Designing a Nanobody Against UPF0235 Protein BHK69_03685

The target is UPF0235 protein BHK69_03685, from Alphaproteobacteria: MPAWRESPDGLLLSVRLTPRGGRDGLDGVETLADGREVLKVRVRASPSDGEANAALVALLAKLLGLPRSRVTLVAGASARSKTVLLEGDSATLLARLAAFLAAG

The starting binder is a nanobody of 121 residues: QVQLQESGGGVVGPGGSLRLACAFSGRIDSNYFIAWFRQTPGEERDFVAAILLGSGATSYGDFVEGRFTITRDNAKNTVNLQMNFLKPEDTADYYCAAYSKDRLGPRYAYWGQGTQVTVSS

Backbone model:
Amino acid sequence: MPAWRESPDGLLLSVRLTPRGGRDGLDGVETLADGREVLKVRVRASPSDGEANAALVALLAKLLGLPRSRVTLVAGASARSKTVLLEGDSATLLARLAAFLAAG
Amino acid sequence: QVQLQESGGGVVGPGGSLRLACAFSGRIDSNYFIAWFRQTPGEERDFVAAILLGSGATSYGDFVEGRFTITRDNAKNTVNLQMNFLKPEDTADYYCAAYSKDRLGPRYAYWGQGTQVTVSS
């Protein structure tokens, strides 16, 4: 199961967030024990869910050229494993996400 | 297993046009993006444009602002970047890259050698 999937509203991402990670950024894709893939993300923000979640939203919005209002944490607010909705054309968003991961 | 060769770079005045080409070969299928990035010395690579070979879906970096067009030519195994209304800030090395939507990450990306674009007055 890939870290991303298309939905009618855009691109859904499965994310594993590491707060206090030194730098904000994407750390690539990890395969979990159950075979699901997750996008690893680190942020410098405090482990507080509110601060780390806001930093995650801001990072993804910046990387994908989206306003923050189009990046929504739809599950996992209190967990390291989170689901994020990126509103927009899913193929275009994936092209850009995949490009940043290729360059990273 | 994948080989990429850029061409079409050069020197042009502000407002001018250039057409870059990326010739690709090897094990590339419809799930691959072919993309252009650019880099100036001391800076990280900037995303310019990408096209998915299977569907033709495209994405562009924000700075492109409608000035560049990425297209594919399946008969020639090339992807072209038409660059119009060039500005001095477009001066950079332009790199072609290939990566699969199914295998994300830098380890699975292939890169060309780059072609220089210089916009000067």
């Amino acid at each position: 199961m890939p870290a991303w999937r298309e939905s009618p509203d855009g691109l859904l991402l499965s994310v594993r967030l590491t707060p206090r990670g030194g730098r904000d950024g994407l750390d690539g894709v990890e395969t979990l024990a159950d075979g699901r893939e997750v996008l690893k993300v680190r942020v410098r923000a405090s482990p507080s869910d509110g601060e780390a979640n806001a930093a995650l939203v801001a990072l993804l919005a910046k990387l994908l050229g989206l306003p923050r209002s189009r990046v929504t944490l739809v599950a996992g607010a209190s967990a390291r494993s989170k689901t994020v909705l990126l509103e927009g054309d899913s193929a275009t968003l994936l092209a850009r996400l995949a490009a940043f991961l290729a360059a990273g | 297993q994948v080989q990429l060769q850029e061409s079409g770079g050069g020197v042009v005045g502000p407002g001018g046009s250039l057409r870059l080409a990326c010739a690709f070969s090897g094990r590339i299928d419809s799930n691959y993006f072919i993309a252009w990035f650019r880099q100036t010395p001391g800076e990280e690579r900037d995303f310019v444009a990408a096209i998915l070979l299977g569907s033709g879906a495209t994405s562009y970096g924000d700075f492109v602002e409608g000035r560049f067009t990425i297209t594919r030519d399946n008969a020639k195994n090339t992807v072209n970047l038409q660059m119009n209304f060039l500005k001095p800030e477009d001066t950079a090395d332009y790199y072609c890259a290939a990566y699969s939507k199914d295998r994300l990450g830098p380890r699975y990306a292939y890169w060309g050698q780059g072609t220089q674009v210089t916009v000067s007055s």

The site centres on an alanine-rich target helix running from Ala91 to Ala103, which the nanobody meets with its three CDR loops and part of its framework. Residues are numbered sequentially along each chain, without an antibody scheme. All structures and binding effects here are computed, and none is measured. Each candidate is built on the best design so far, called the template, and only an improvement is carried forward.

Problem: Can a candidate with Tyr99 to Arg, in CDR3, out-bind the template?

Solution: No, it is predicted to fall far short. The tyrosine lies against target Ala98, Ala99 and Ala102, whereas the arginine candidate finds no reliable binding position. These alanines probably offer nothing to compensate for burying a charge.

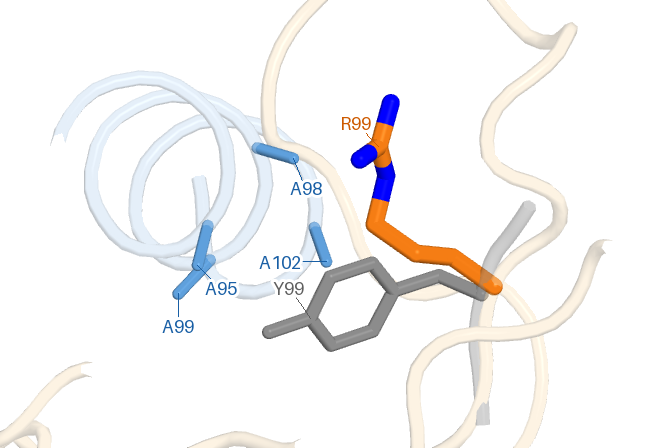
Tyr99 to Arg is overlaid on the template's pose, with the old side chain gray, the new one orange, and target Ala95, Ala98, Ala99 and Ala102 blue. Only one of the repeated predictions is pictured each time, with dashes for its possible hydrogen bonds; the discussion ignores those that don't recur across predictions.

Problem: How does Lys101 to Val, in CDR3, affect the thermodynamic favourability of binding?

Solution: It goes down sharply in the prediction. The lysine contacts target Leu94, and with valine the binding arrangement becomes uncertain. Lysine's long hydrocarbon stem may reach a surface that short, branched valine cannot.

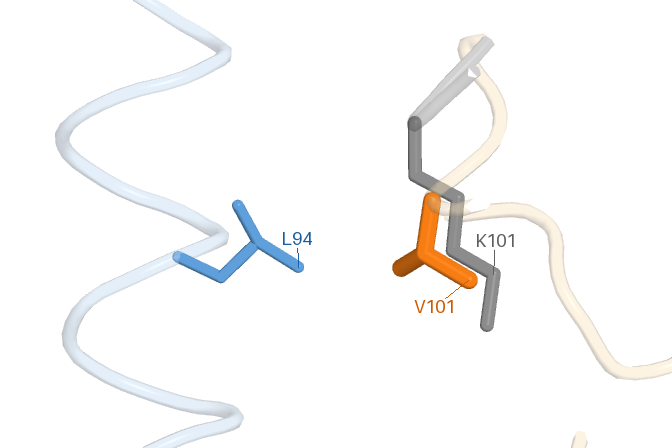
Lys101 to Val is shown beside target Leu94.

Problem: Does Phe33 to His, in CDR1, give better affinity than the template has?

Solution: No, predicted affinity is much poorer. The phenyl ring covers target Leu94, Ala95 and Ala98, but histidine yields no convincing complex. A smaller, polar ring seems a poor match for this greasy patch.

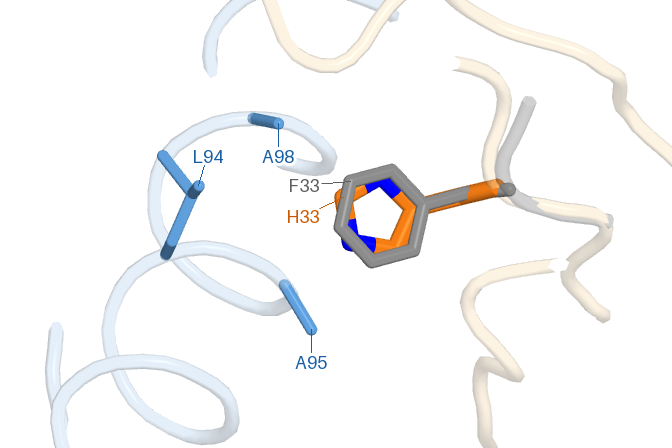
Phe33 to His is overlaid on the template's pose near target Leu94, Ala95 and Ala98.

Problem: With Ser30 to Gly, in CDR1, does the binder become less sticky toward the target?

Solution: No, it is modelled as about equally sticky. Neither residue keeps a lasting contact with the target, which probably explains the indifference. The template keeps its serine.

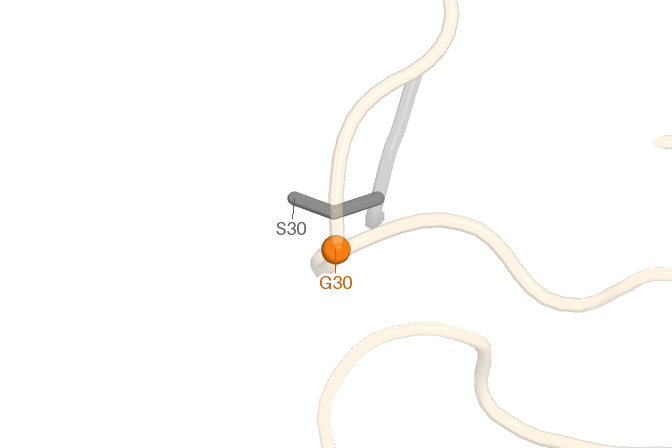
Ser30 to Gly is shown with no target residue near enough to draw.

Problem: Would Gly105 to Pro, in CDR3, help or hurt the interaction?

Solution: It is predicted to hurt badly. The glycine grazes target Leu101 and Ala102, and with proline the binder cannot be placed reliably. Proline's ring may crowd the helix or force the loop out of shape.

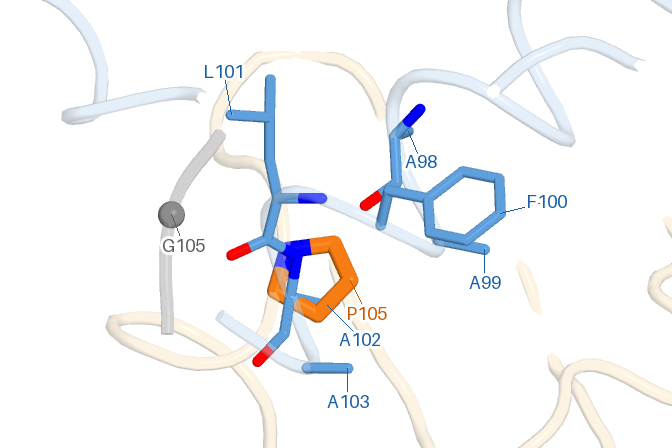
Gly105 to Pro is overlaid on the template's pose along target Ala98 through Ala103.

Problem: Does Ala109 to Tyr, in CDR3, favour binding or disfavour it?

Solution: It strongly disfavours computed binding. The alanine's methyl group meets target Ala102, while tyrosine leaves no trustworthy fit. There is probably too little room for a ring.

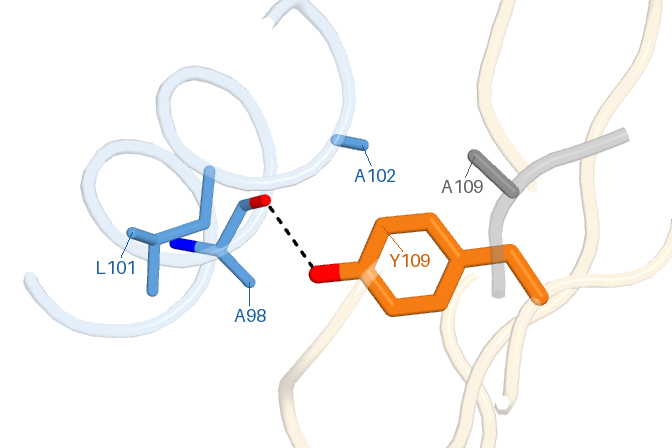
Ala109 to Tyr appears with target Ala98, Leu101 and Ala102.

Problem: Can a candidate combining Gly105 to Phe and Pro106 to Gly, both in CDR3, out-bind the template?

Solution: No, its predicted binding is far weaker. In the template, the glycine skims the helix and the proline rests against target Gly104. The candidate has no dependable placement. Added bulk or a loosened backbone could be responsible, and the pair does not separate them.

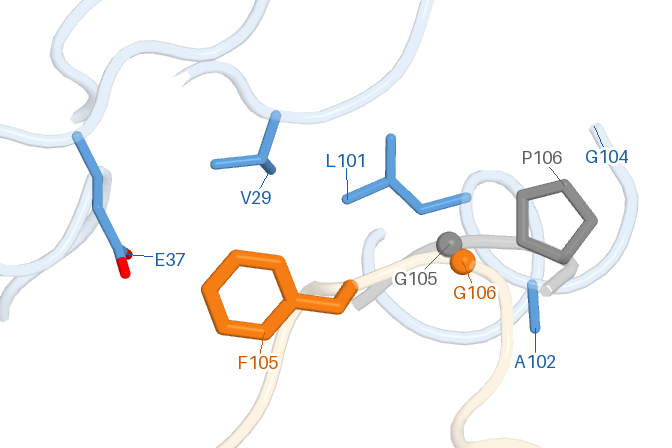
Gly105 to Phe and Pro106 to Gly appear with target Val29, Glu37, Leu101, Ala102 and Gly104.

Problem: What do Ala50 to Val and Ser59 to Lys, together in CDR2, do to the favourability of binding?

Solution: It is computed to drop steeply. The alanine only brushes target Ala95, while the serine touches target Thr92 and hydrogen-bonds to its backbone. No clear complex emerges after the substitutions. Both add bulk, so either might crowd the helix.

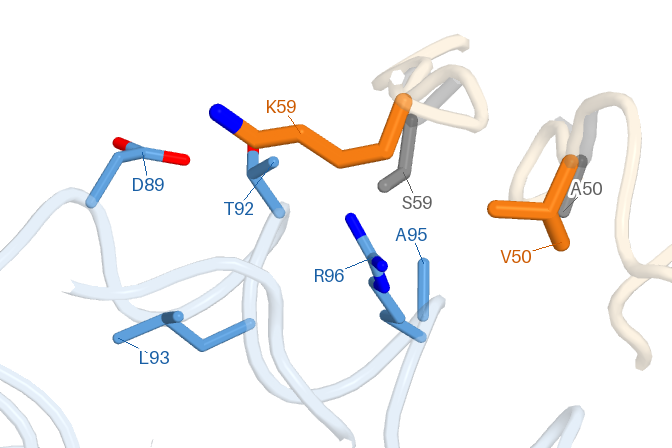
Ala50 to Val and Ser59 to Lys are overlaid on the template's pose near target Thr92, Ala95 and Arg96.

Problem: Does pairing Thr58 to Asp, in CDR2, with Pro106 to Leu, in CDR3, improve affinity?

Solution: No, expected affinity is far poorer. The threonine's backbone hydrogen-bonds to target Thr92 and the proline meets target Gly104, but the candidate's contacts cannot be assigned with confidence. The trouble could lie at either end of the helix.

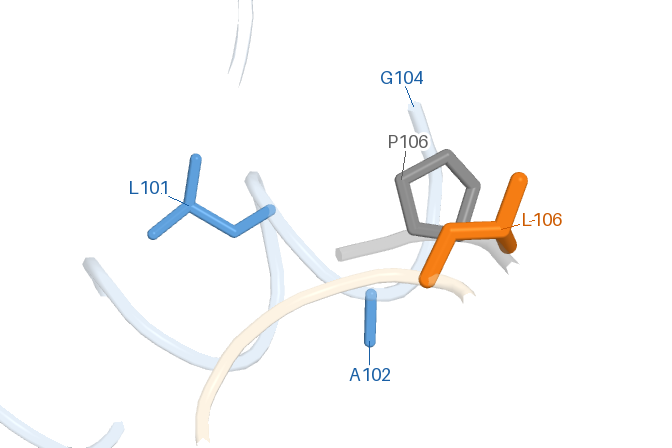
Pro106 to Leu is shown with target Leu101, Ala102 and Gly104.

Problem: With Ser59 to Asn in CDR2 and Lys101 to Ile in CDR3, does the binder become less sticky?

Solution: Yes, much less sticky, by prediction. The serine's hydrogen bond to target Thr92 and the lysine's contact with target Leu94 give way to an ill-defined complex. Isoleucine branches like the valine tried earlier and may share its difficulty, though asparagine could also contribute.

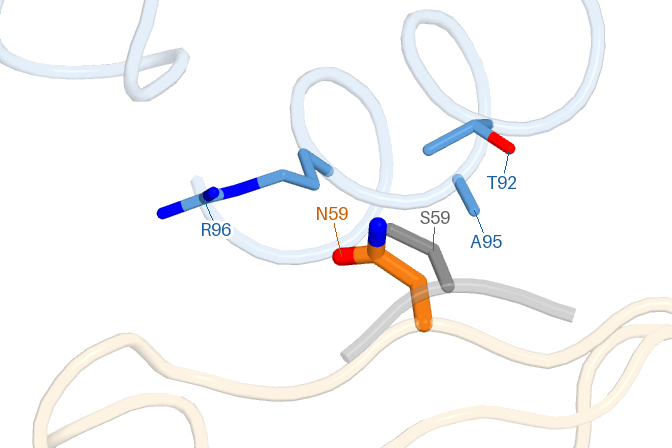
Ser59 to Asn is shown with target Thr92, Ala95 and Arg96.

Problem: Would the interaction be helped or hurt by Gly105 to Ala, in CDR3?

Solution: Neither, really, in the prediction, so the template keeps glycine. Alanine makes the same glancing contact with target Leu101 and Ala102. Elsewhere, binder Ser59 gains contact with target Ala95 but loses its hydrogen bond to target Thr92, and binder Ala109 parts from target Ala102. A methyl group apparently fits where proline does not.

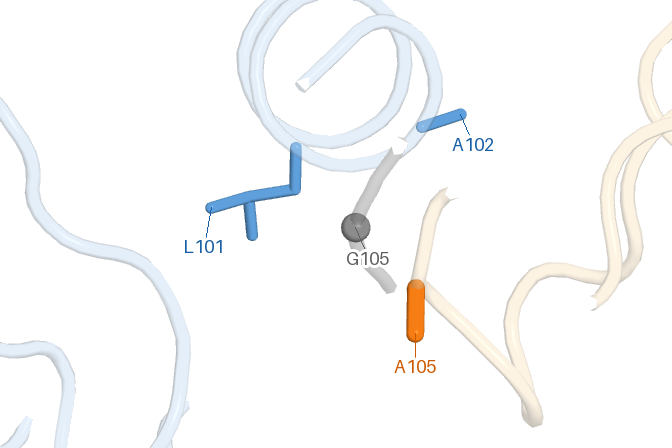
Gly105 to Ala appears beside target Leu101 and Ala102.

Problem: Does Phe33 to Leu, in CDR1, favour or disfavour binding?

Solution: It heavily disfavours modelled binding. Without the ring over target Leu94, Ala95 and Ala98, the binder finds no settled position. Since both leucine and histidine fare poorly, this patch seems to need a side chain that is broad and flat as well as nonpolar.

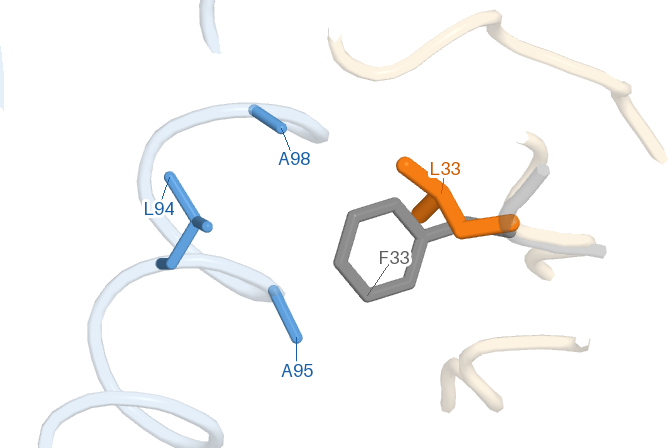
Phe33 to Leu is overlaid on the template's pose near target Leu94, Ala95 and Ala98.

Problem: Can a candidate with Tyr99 to Phe, in CDR3, out-bind the template?

Solution: Yes, it is predicted to, and it becomes the template. The ring still covers target Ala98, Ala99 and Ala102, and shedding the hydroxyl probably makes it easier to bury there. Binder Lys101 also gains contact with target Trp4, on a strand, and hydrogen-bonds to it through the lysine's backbone. Binder Phe47 loses contact with target Arg96.

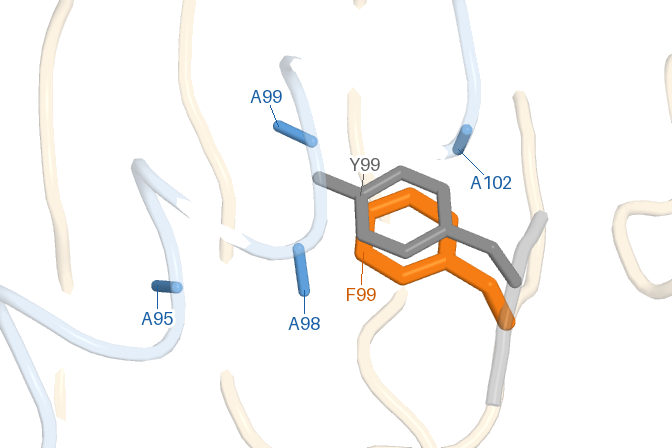
Tyr99 to Phe is shown with target Ala95, Ala98, Ala99 and Ala102.

Problem: How does the favourability of binding respond to Ser59 to Ala in CDR2 together with Pro106 to Ala in CDR3?

Solution: It goes up in the prediction, and both substitutions join the template. Binder Ala59 stays against target Thr92 without the serine's hydrogen bond. Binder Ala106 trades the proline's contact with target Gly104 for a hydrogen bond between its backbone and that of target Leu101, plausibly using the amide hydrogen that proline lacks. The backbone of binder Tyr60 also gains a hydrogen bond to target Arg96. Neither substitution can be credited alone.

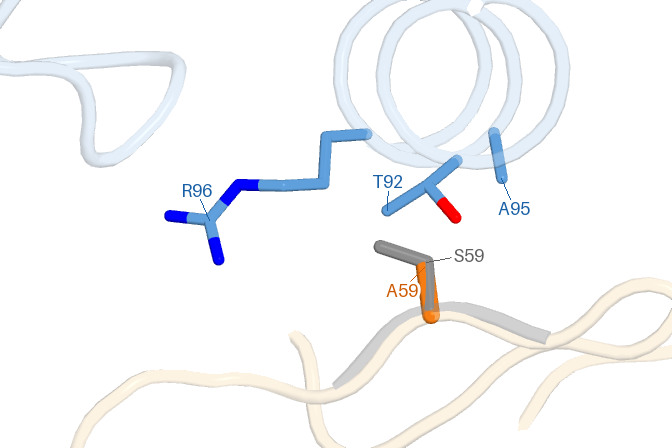
Ser59 to Ala is shown with target Thr92, Ala95 and Arg96.

Problem: Does Leu104 to Ile, in CDR3, give better affinity than the template has?

Solution: No, computed affinity is much poorer. Isoleucine keeps leucine's contacts with target Ala98 and Leu101 and adds target Trp4, while binder Ala109 loses target Ala102. Branching nearer the backbone may shift the loop, but the contacts hardly explain so large a loss.

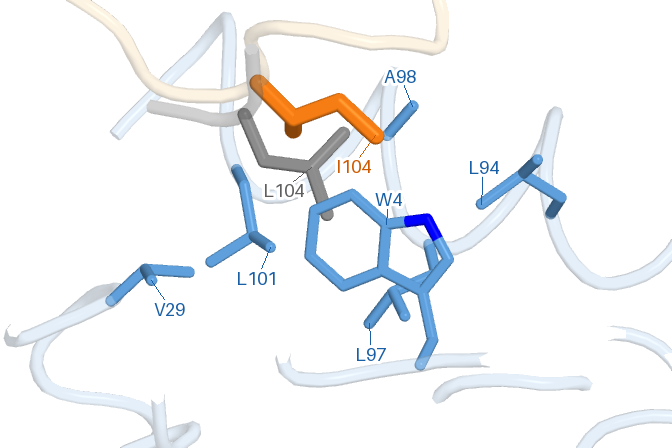
Leu104 to Ile appears among target Trp4, Val29, Leu94, Leu97, Ala98 and Leu101.

Problem: With Asp102 to Gly and Ala106 to Leu, both in CDR3, does the binder become less sticky?

Solution: Yes, it is expected to be far less sticky. The aspartate only grazes target Trp4, while the alanine makes the backbone bond to target Leu101. With both replaced, no credible complex results. Leucine at binder position 106 again accompanies a large loss, which suggests crowding, although both times it comes with another substitution.

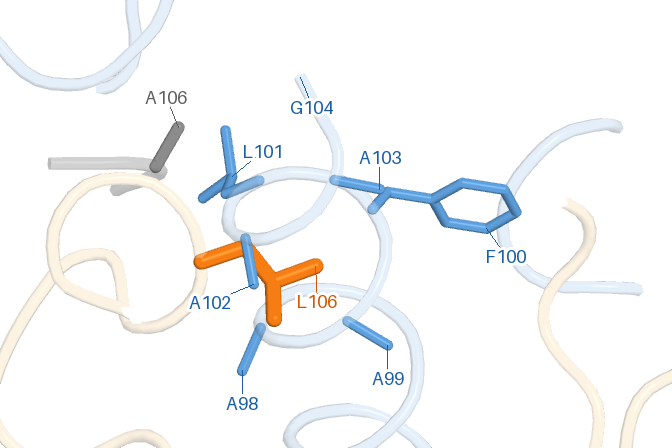
Ala106 to Leu is overlaid on the template's pose along target Ala98 through Gly104.

Problem: Would Phe99 to Tyr, in CDR3, help or hurt the interaction?

Solution: It is predicted to hurt, so phenylalanine stays. Both rings contact target Ala98, Ala99 and Ala102, but binder Tyr60 loses its backbone hydrogen bond to target Arg96. The reversal supports the idea that a hydroxyl is unwelcome on this nonpolar surface.

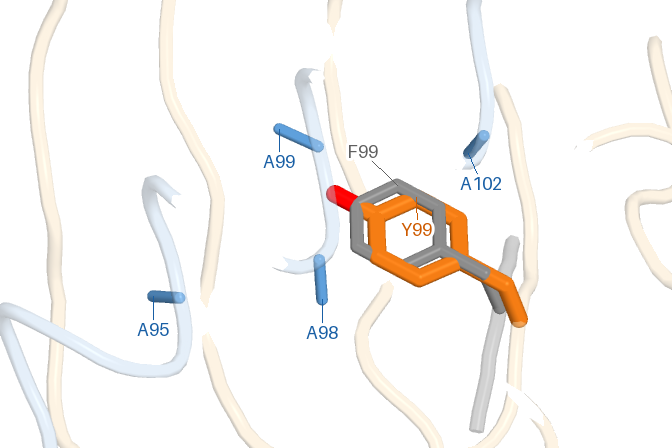
Phe99 to Tyr is shown with target Ala95, Ala98, Ala99 and Ala102.

Problem: Is binding favoured or disfavoured by Leu104 to Tyr, in CDR3?

Solution: It is strongly disfavoured in the prediction. Tyrosine gives up target Ala98 and Leu101 for target Trp4, Val29 and Glu37, and binder Lys101 loses its backbone bond to that tryptophan. The ring may be too large for leucine's place against the helix.

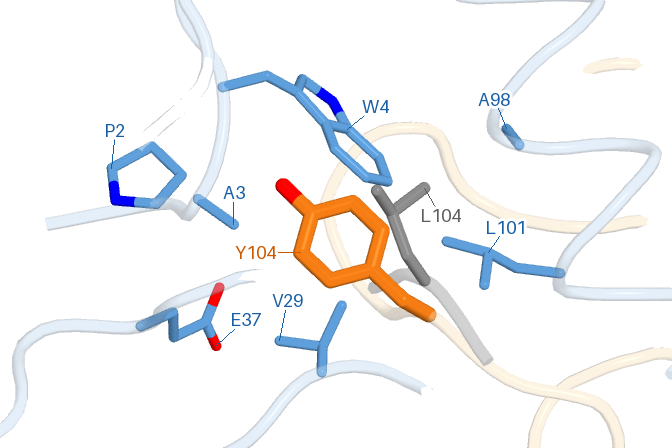
Leu104 to Tyr appears among target Trp4, Val29, Glu37, Ala98 and Leu101.

Problem: Can a candidate with Asp102 to Tyr, in CDR3, out-bind the template?

Solution: Yes, it is predicted to, and it becomes the template. Where aspartate scarcely reaches target Trp4, tyrosine lies against both Pro2 and Trp4 of the target. An aromatic face probably suits those two rings better than a short, charged side chain does.

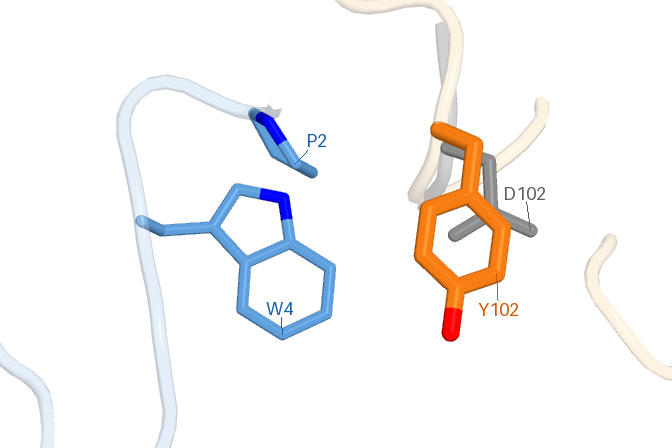
Asp102 to Tyr is shown with target Pro2 and Trp4.

The best design overall carries Ser59 to Ala, Tyr99 to Phe, Asp102 to Tyr and Pro106 to Ala, and is predicted to bind far better than the starting nanobody.

Its sequence is: QVQLQESGGGVVGPGGSLRLACAFSGRIDSNYFIAWFRQTPGEERDFVAAILLGSGATAYGDFVEGRFTITRDNAKNTVNLQMNFLKPEDTADYYCAAFSKYRLGARYAYWGQGTQVTVSS

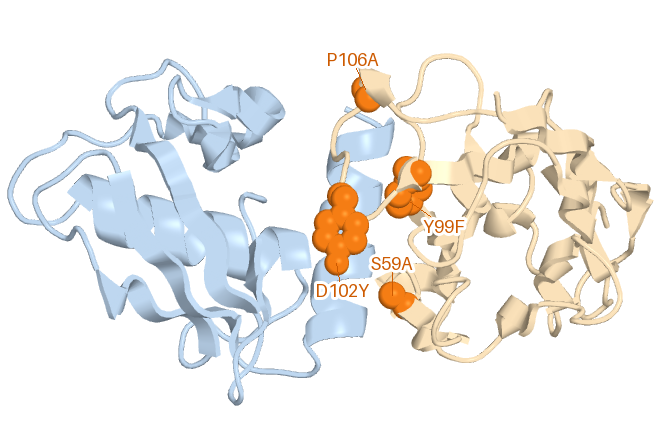
The whole final complex shows the target in pale blue and the binder in pale orange, with side chains that differ from the start as orange spheres.

What, then, does this target want? The predictions favour a close nonpolar fit along its helix, with phenylalanine at binder positions 33 and 99, leucine at 104 and a small alanine at 109. Framework Phe37 and Phe47 extend that surface. Beside the helix, they favour a long lysine at binder position 101, spanning target Leu94 and Trp4, and tyrosine at binder position 102, against target Pro2 and Trp4.

The modelled polar contacts come mostly from the binder's backbone, at Thr58, Tyr60, Lys101 and Ala106, along with a salt bridge from binder Asp62 to target Arg96. Alanines at binder positions 59 and 106 are favoured as a pair, and glycine or alanine serves at 105.

On the binder, the predictions argue against charge or a hydroxyl at 99, histidine or leucine at 33, a short branched side chain at 101, proline at 105 and a large ring at 109. They also counsel care with conservative swaps, since merely moving the branch of binder Leu104 costs much of the predicted affinity.